# Shaping a minibinder against a DUF177 domain-containing protein

The target, a DUF177 domain-containing protein from the Bacteroidota/Chlorobiota group: MLKILVKGIKDGEYDIDISSPVSEIEGFFPEFFGDVRFRGKLRILGKRYTVEGIAECEAHLICDLSLEEYTETISVQISSSFYANNELYFSLKGISEELRETPEHIIHEDDKYIDISEDVRQELAIHLPMKRIAPHYRGKSFEDIYPQFSAERPKNAKNKEIDERWSALKKLKNKN

The starting minibinder, 67 residues long: GNAAELGYMTDEEFFDLLTDDEVPMPEFEERIRAFARQRGLSPAKEEQMLEFHKKRRALRLAARARQ

Predicted starting complex, target first:
Amino acid sequence: MLKILVKGIKDGEYDIDISSPVSEIEGFFPEFFGDVRFRGKLRILGKRYTVEGIAECEAHLICDLSLEEYTETISVQISSSFYANNELYFSLKGISEELRETPEHIIHEDDKYIDISEDVRQELAIHLPMKRIAPHYRGKSFEDIYPQFSAERPKNAKNKEIDERWSALKKLKNKN
Amino acid sequence: GNAAELGYMTDEEFFDLLTDDEVPMPEFEERIRAFARQRGLSPAKEEQMLEFHKKRRALRLAARARQ
């Protein structure tokens, strides 16, 4: 859990460096492993708390081209706001945060901690890559990635040039 | 109007095909075969390449369904 102590802390700005095992945060995507780490600033002004910084977590990804597993660190910007107000807290109790009209997290005035775990989980989930290419395949040719499907004779580079010329001629005919 | 020409495909277009979950299997198979022929692969290597990429697509789609 990514919790920050706020009870008894004076107004001001504080450097935050916290971690949690991903296993302690419900609903983390299975690609993420180890610890999630947040580094940033907490700002306290009266009953308002803002947390801004970078969250990072490693992810196990499978290359779409080779099916090799590779690891990538996912880094995301976090901006979370909290308002400690007992009247609002109890008036909003039982209402889903998705249905609330305020973007702030409403917390109890006696709460010891603010919790950014869900904001971090959601932001990391959004930033998982849709297209997953292992770093060493980026910018590589077909023959580099799939040498087992190379043409059996070295002269196939010549045939590729001939095919490209045929394709160019065909395109010229179609343009007219 | 202009249906995709199957006469030539760049390496990047081929990699995009391999990672495109929306391509129907008949089109996926047809374009894999076209690319293999473009590169001068024998009919035996064409079939091996097709079966290889069909298996990889199935594994990739199964892995994504767990997310």

The site draws on three stretches of the target: Ile62 and Asp64 to Leu67, in strand and loop; a loop from Lys131 to Ile133; and a partly helical segment from Lys140 to Glu152. Nothing here is measured in a lab: every structure and every outcome is computed.

Each trial mutates the best design so far, called the reference, and is compared with it. The first reference is the starting design, which cannot be placed on the target with confidence.

## Trial 1: Arg39

Isoleucine goes in place of Arg39 in binder helix 3, where the arginine has no assignable contacts. Predicted binding stays level, and the mutation is not kept. Ile39 rests against target Phe142, but that contact brings no evident gain.

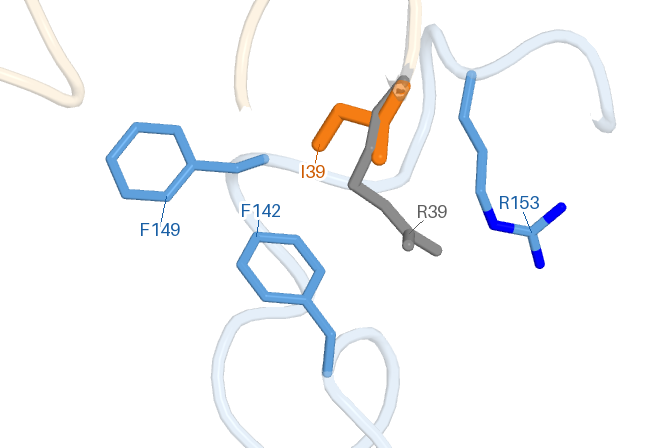
Isoleucine (orange) in place of Arg39 (gray), overlaid near target Phe142, Phe149 and Arg153 (blue). Here and below, any dashes link polar atoms that lie close in one sampled model; the text goes by what most predictions agree on, which may be fewer bonds.

## Trial 2: Arg64

Asparagine replaces Arg64 in binder helix 4, another residue without known partners. Neither the reference nor the variant is predicted to bind better, so the reference stands. The variant's placement is also uncertain, leaving no contacts to interpret.

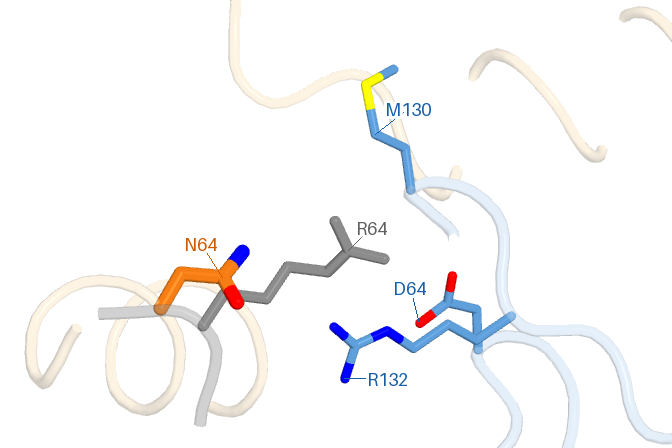
Asparagine in place of Arg64, with target Asp64, Met130 and Arg132.

## Trial 3: His53

Phenylalanine goes in place of His53 in binder helix 4, whose contacts are likewise undefined. This makes a better predicted binder, which becomes the reference. The binder now has a defined position, with Phe53 against target Phe142, Tyr146 and Phe149. A nonpolar ring probably suits this aromatic cluster better than polar histidine does.

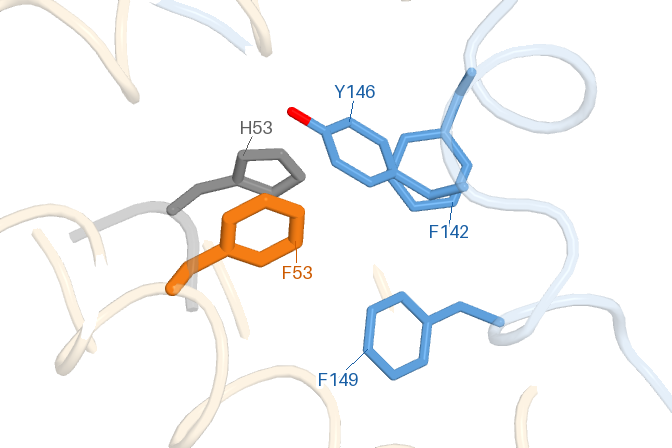
Phenylalanine in place of His53, with target Phe142, Tyr146 and Phe149.

## Trial 4: Lys55

Glutamate replaces Lys55, a binder helix 4 residue with no lasting target contact. Modelled binding holds steady, and the reference is unchanged. Glu55 also stays clear of the target, likely explaining why the charge reversal matters little.

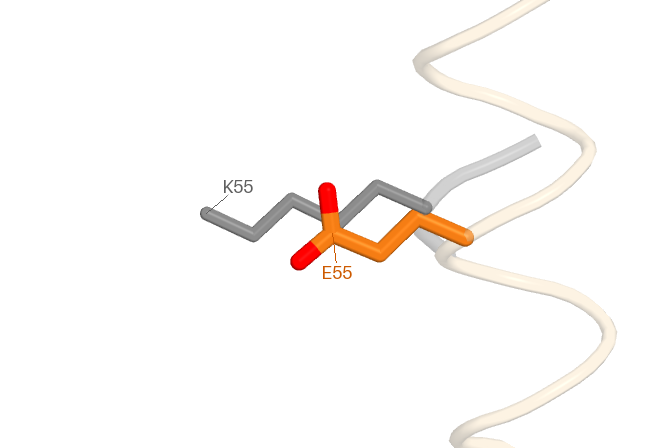
Glutamate in place of Lys55, with no target residue near enough to draw.

## Trial 5: Glu13, Asp16 and Leu59

The binder takes aspartate in place of Glu13 and glutamate in place of Asp16 in helix 2, plus glutamate in place of Leu59 in helix 4. Glu13 has no steady partner, Asp16 forms a salt bridge with target Lys131, and Leu59 lies against target Leu67.

Neither design leads in predicted binding, so the reference stays. Asp13 remains free, Glu16 only grazes Lys131, and Glu59 still meets Leu67. The Asp16 salt bridge appears dispensable here.

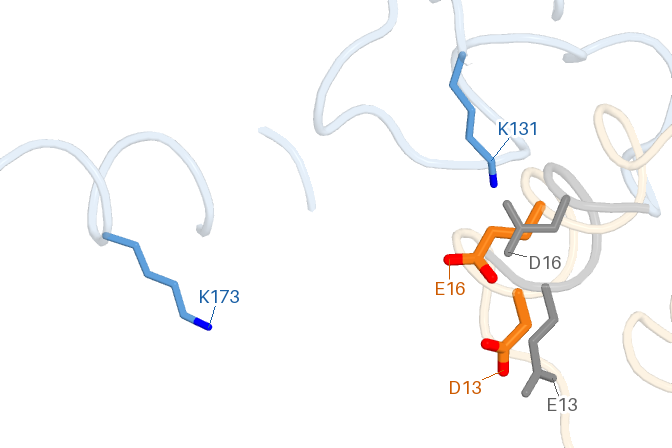
Glutamate in place of Asp16 and aspartate in place of Glu13, with target Lys131 and Lys173.

## Trial 6: Gln48, Phe52 and Phe53

Binder helix 4 receives alanine in place of Gln48 and tyrosine in place of both Phe52 and Phe53. Gln48 brushes target Phe149, both rings contact target Tyr146 and Phe149, and Phe53 also reaches Phe142.

The result is a poorer predicted binder and is dropped. It has no reliable placement on the target. Burying hydroxyl groups in the aromatic cluster may be costly, though no single mutation can be blamed.

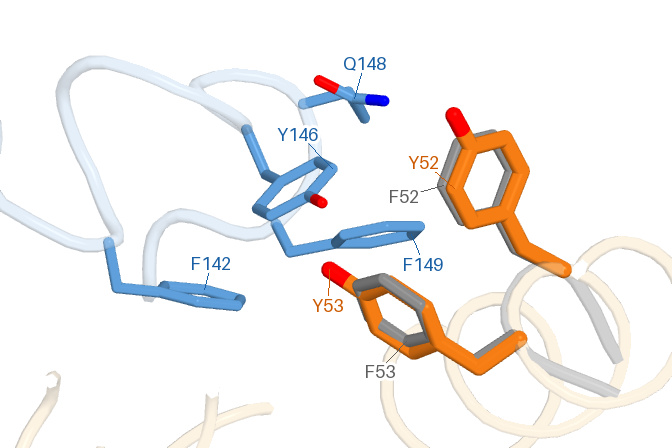
Tyrosines in place of Phe52 and Phe53, overlaid near target Phe142, Tyr146, Gln148 and Phe149.

## Trial 7: Leu41

Alanine replaces Leu41, a binder loop residue lying across target Phe149, Ser150 and Ala151. Computed binding stays level, and leucine is retained. Ala41 loses those contacts, while binder Phe15 gains target Ser141, binder Leu18 gains target Leu65, and binder Arg64 hydrogen-bonds to the target's Met130 backbone. These gains may offset the loss.

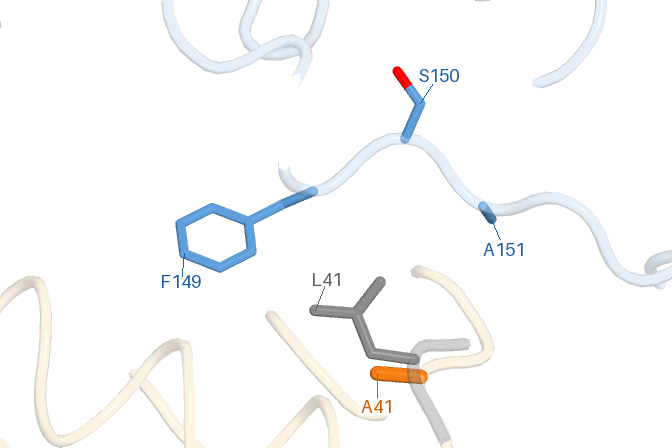
Alanine in place of Leu41, with target Phe149, Ser150 and Ala151.

## Trial 8: Phe14, Phe53 and Gln67

Tyrosine goes in place of Phe14 in binder helix 2, isoleucine in place of Phe53, and asparagine in place of the terminal Gln67. Phe14 leans on target Phe142, Phe53 sits in the aromatic cluster, and Gln67 skims target Pro30 and Glu31.

Of the two, the reference is by far the better predicted binder, and it stays. The variant cannot be positioned reliably. Altering both rings next to Phe142 is a plausible cause, but the effects are not separated.

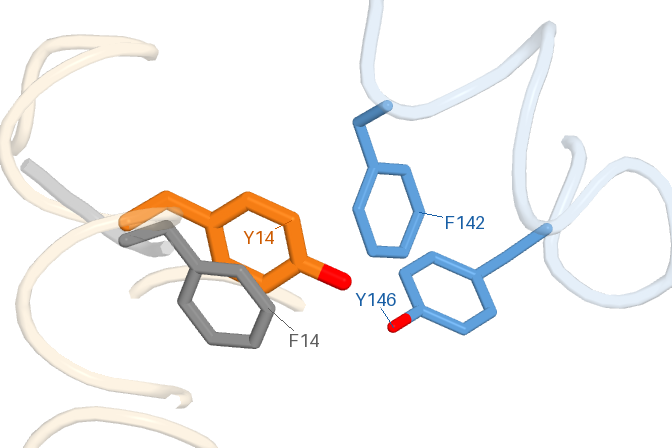
Tyrosine in place of Phe14, overlaid near target Phe142 and Tyr146.

## Trial 9: Leu41

Valine replaces binder Leu41, which covers target Phe149 to Ala151. This gives an equivalent predicted binder and is not adopted. The shorter Val41 only brushes that stretch, while binder Leu18 picks up target Leu65 and binder Lys45 picks up target Phe149. Close packing from this loop position seems optional.

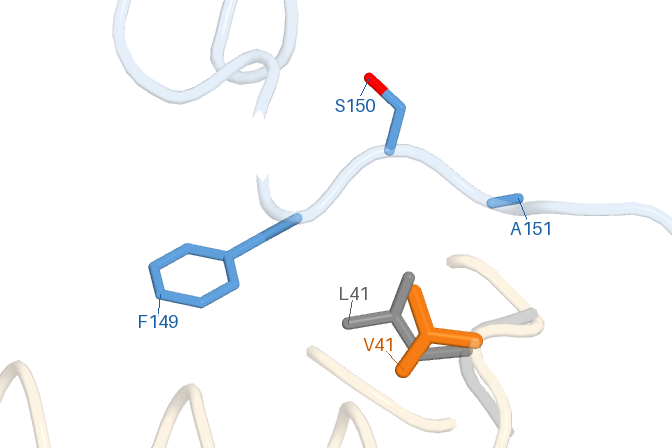
Valine in place of Leu41, overlaid near target Phe149, Ser150 and Ala151.

## Trial 10: Asp11, Phe14 and Phe52

The binder takes serine in place of Asp11 in helix 2 and methionine in place of both Phe14 and Phe52. Asp11 touches target Ser141 and Phe142, hydrogen-bonding to the latter's backbone. Phe14 meets target Phe142, and Phe52 meets target Tyr146 and Phe149.

Predicted binding drops sharply, and the variant is discarded. No dependable arrangement of the complex remains. Trading flat rings for flexible chains while shortening the hydrogen-bonding residue may loosen the fit, but each mutation's share is unknown.

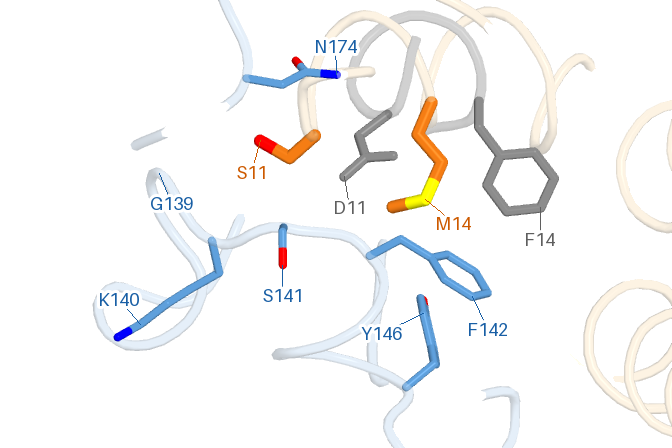
Serine in place of Asp11 and methionine in place of Phe14, overlaid near target Ser141, Phe142 and Tyr146.

## Trial 11: Thr19

Arginine goes in place of Thr19 in binder helix 2, where threonine touches target Asp64. The variant is the better predicted binder of the two and becomes the reference.

Arg19 lies along target Asp64 and Lys131 and forms a salt bridge with Asp64. That pairing apparently outweighs both the nearby positive charge of Lys131 and the loss of binder Asp16's salt bridge to it.

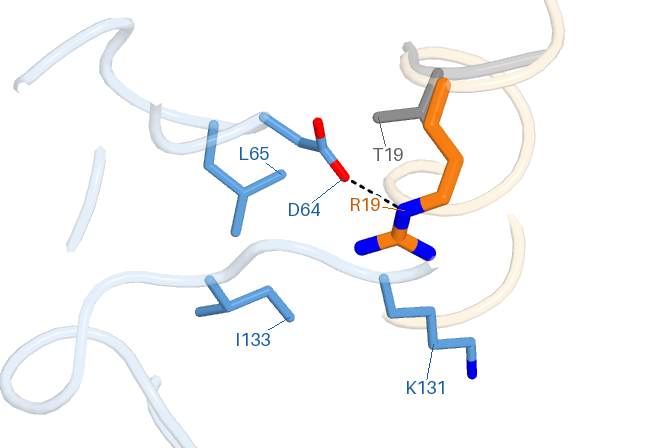
Arginine in place of Thr19, with target Asp64, Leu65, Lys131 and Ile133.

## Trial 12: Gly7, Phe14 and Arg19

Alanine replaces Gly7 in binder helix 1, leucine replaces Phe14, and isoleucine replaces Arg19. Gly7 has no regular partner, Phe14 contacts target Phe142, and Arg19 pairs with target Asp64 beside Lys131.

Together these make a poorer predicted binder and are not kept. Ala7 stays free, Leu14 still meets Phe142, and Ile19 touches Asp64 and Lys131 without a salt bridge. Binder Asp16 regains its bridge to Lys131, while binder Arg39 leaves target Phe142 and Glu143. The missing Asp64 pairing may contribute, though it is not isolated here.

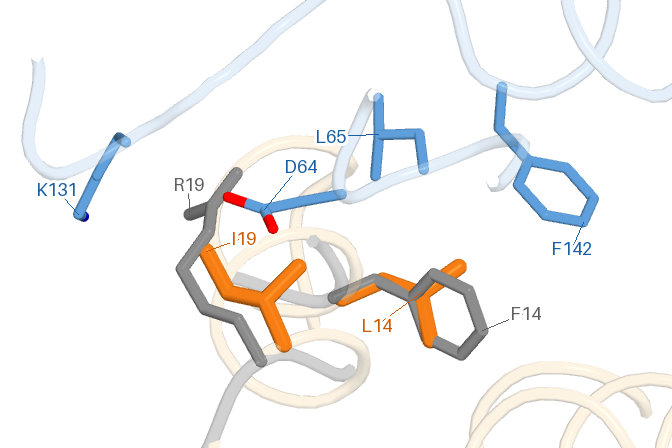
Isoleucine in place of Arg19 and leucine in place of Phe14, overlaid near target Asp64, Leu65, Lys131 and Phe142.

## Trial 13: Leu41

Aspartate goes in place of binder Leu41, now resting on target Phe149 and Ser150. Expected binding is about the same, and the reference stands.

Asp41 makes no stable contact. Binder Arg19 and Arg39 gain hydrogen bonds to the target backbone at Met130 and Phe149, respectively. Arg19 also eases away from the charge of Lys131, and Arg39 leaves target Glu143. As with alanine and valine, adjustments elsewhere may compensate.

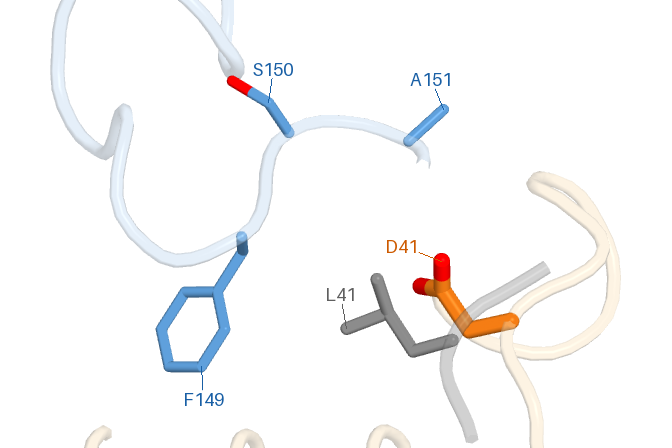
Aspartate in place of Leu41, with target Phe149, Ser150 and Ala151.

## Trial 14: Arg19

Asparagine replaces binder Arg19, which bridges to target Asp64 and touches Lys131. The reference is much the better predicted binder and is retained. Asn19 still touches Asp64 but offers no charge, and binder Asp16 pairs with Lys131 again. Since threonine also trails arginine, the salt bridge to Asp64 is probably what counts here.

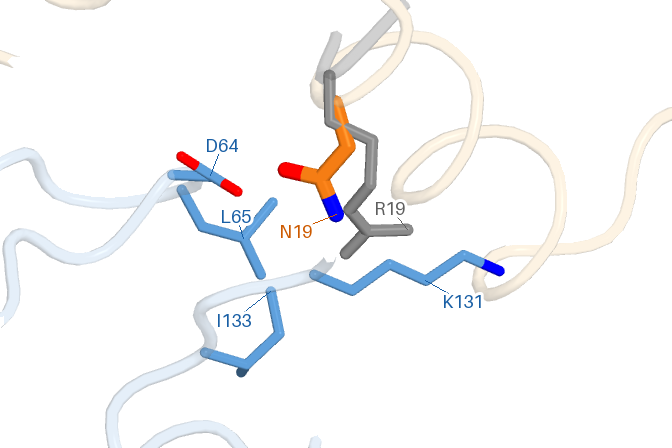
Asparagine in place of Arg19, with target Asp64, Leu65, Lys131 and Ile133.

## Trial 15: Ala3, Lys55 and Arg56

The binder takes proline in place of Ala3 in helix 1, with glutamate in place of Lys55 and leucine in place of Arg56 in helix 4. Of these, only Arg56 engages the target, touching Ser66 and Leu67 and hydrogen-bonding to the backbone of Leu65 and Ser66.

The set makes a better predicted binder, and all three mutations carry forward. Leu56 gives up the hydrogen bonds but stays against Leu67, while Pro3 and Glu55 remain off the interface. A better hydrophobic match to Leu67 is a plausible reason. Glu55 alone is neutral in trial 4, but a contribution from Pro3 cannot be excluded.

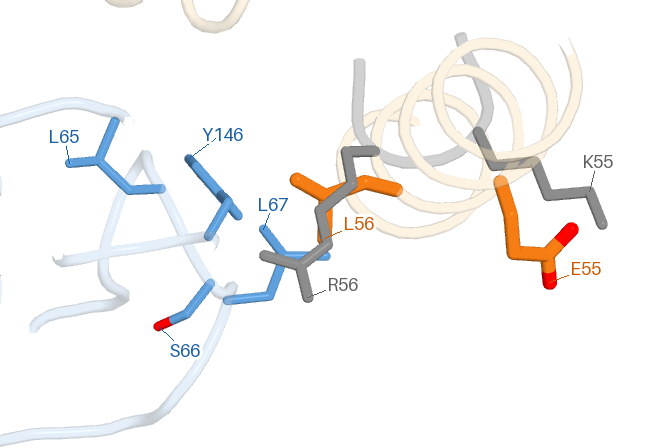
Leucine in place of Arg56 and glutamate in place of Lys55, with target Leu65, Ser66, Leu67 and Tyr146.

## Trial 16: Ala44, Leu59 and Ala63

Binder helix 4 receives glutamate in place of Ala44, alanine in place of Leu59, and isoleucine in place of Ala63. Leu59 grazes target Leu67, and neither original alanine has a steady contact.

Predicted binding rises, and the variant becomes the reference. Ile63 reaches target Ile62, Ala59 still skims Leu67, and Glu44 finds no partner. The added nonpolar contact may explain the gain, although it is not tested alone.

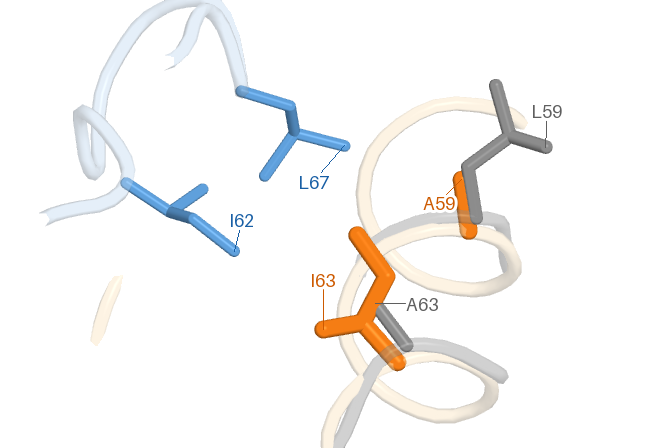
Alanine in place of Leu59 and isoleucine in place of Ala63, with target Ile62 and Leu67.

## Trial 17: Phe35

Methionine replaces Phe35, which sits in binder helix 3 against target Phe142. Neither design is predicted to bind better, so phenylalanine stays. Met35 keeps the contact, although binder Phe15 slips off Phe142. Nonpolar bulk may be enough at position 35.

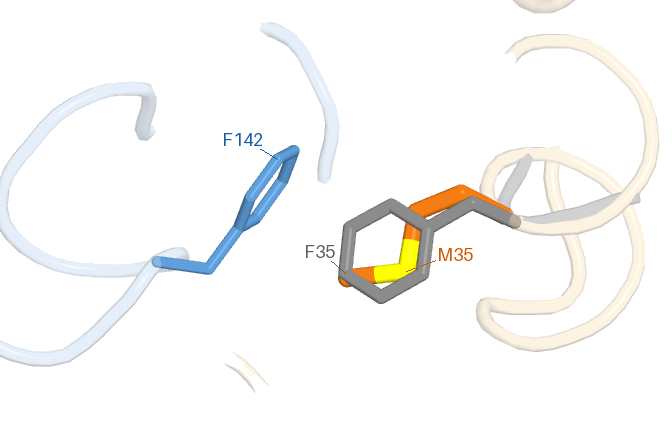
Methionine in place of Phe35, overlaid near target Phe142.

## Trial 18: Phe15, Arg39 and Lys45

The binder takes valine in place of Phe15 in helix 2, tryptophan in place of Arg39 in helix 3, and aspartate in place of Lys45 in helix 4. Phe15 spans target Leu65, Phe142 and Ile145. Arg39 touches target Phe142 and forms a salt bridge with Glu143, and Lys45 hydrogen-bonds to the target's Ser150 backbone.

This makes a far poorer predicted binder, and the reference stays. Val15 keeps only Leu65. Trp39 touches Phe142 and Glu143 but trades the salt bridge for a hydrogen bond to the target's Phe149 backbone, and Asp45 pairs with target Lys158 instead of Ser150.

Elsewhere, binder Leu41 leaves Ser150, and binder Arg60 loses its salt bridge to target Asp64. Binder Leu18, Arg19 and Phe52 gain contacts with target Tyr146, Met130 and Arg165, respectively. The lost packing and charge pairs probably outweigh these additions, but no one mutation is isolated.

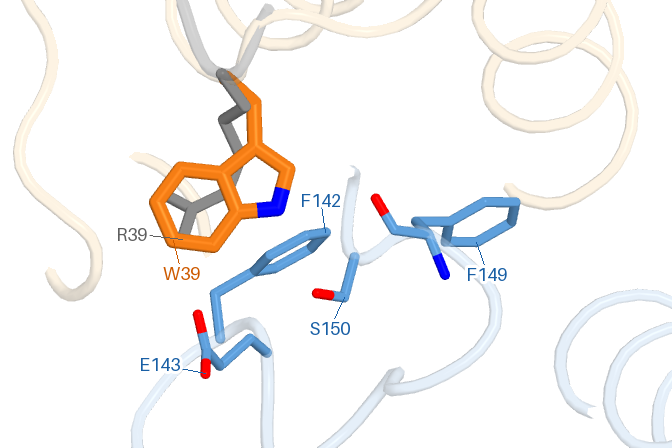
Tryptophan in place of Arg39, overlaid near target Phe142, Glu143, Phe149 and Ser150.

## The final design

The best design overall comes from trial 16: GNPAELGYMTDEEFFDLLRDDEVPMPEFEERIRAFARQRGLSPEKEEQMLEFFKELRAARLAIRARQ

It carries Pro3, Arg19, Glu44, Phe53, Glu55, Leu56, Ala59 and Ile63. It is predicted to bind far better than the starting design, and its interface is modelled with confidence.

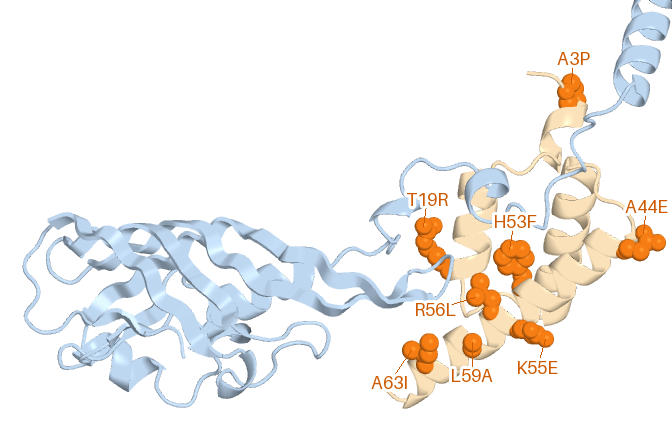
The final complex, with the target pale blue, the binder pale orange, and side chains that differ from the start as orange spheres.

## What this target wants from a binder

The predictions favor nonpolar side chains around target Phe142, Tyr146 and Phe149. Binder Phe53 has the most direct support, and Phe14, Phe15, Phe35, Met49 and Phe52 complete that surface. They also favor arginine at binder position 19, paired with target Asp64. On evidence from combined mutations only, they favor aliphatic residues at binder positions 56 and 63, facing target Leu67 and Ile62.

Polar contacts border this surface in the final model. Binder Glu12 and Asp16 pair with target Lys131, binder Arg39 with target Glu143, and binder Arg60 with target Asp64, while binder Asp11 and Lys45 hydrogen-bond to the target backbone. Binder position 41 tolerates varied side chains, 55 takes either charge, and 35 accepts methionine.

The predictions argue most clearly against a short, neutral residue at binder position 19. They also disfavor every combination tried that replaces binder Phe14, Phe15, Phe52 or Phe53, so the safer course is to keep those rings and avoid tyrosine or non-aromatic substitutes.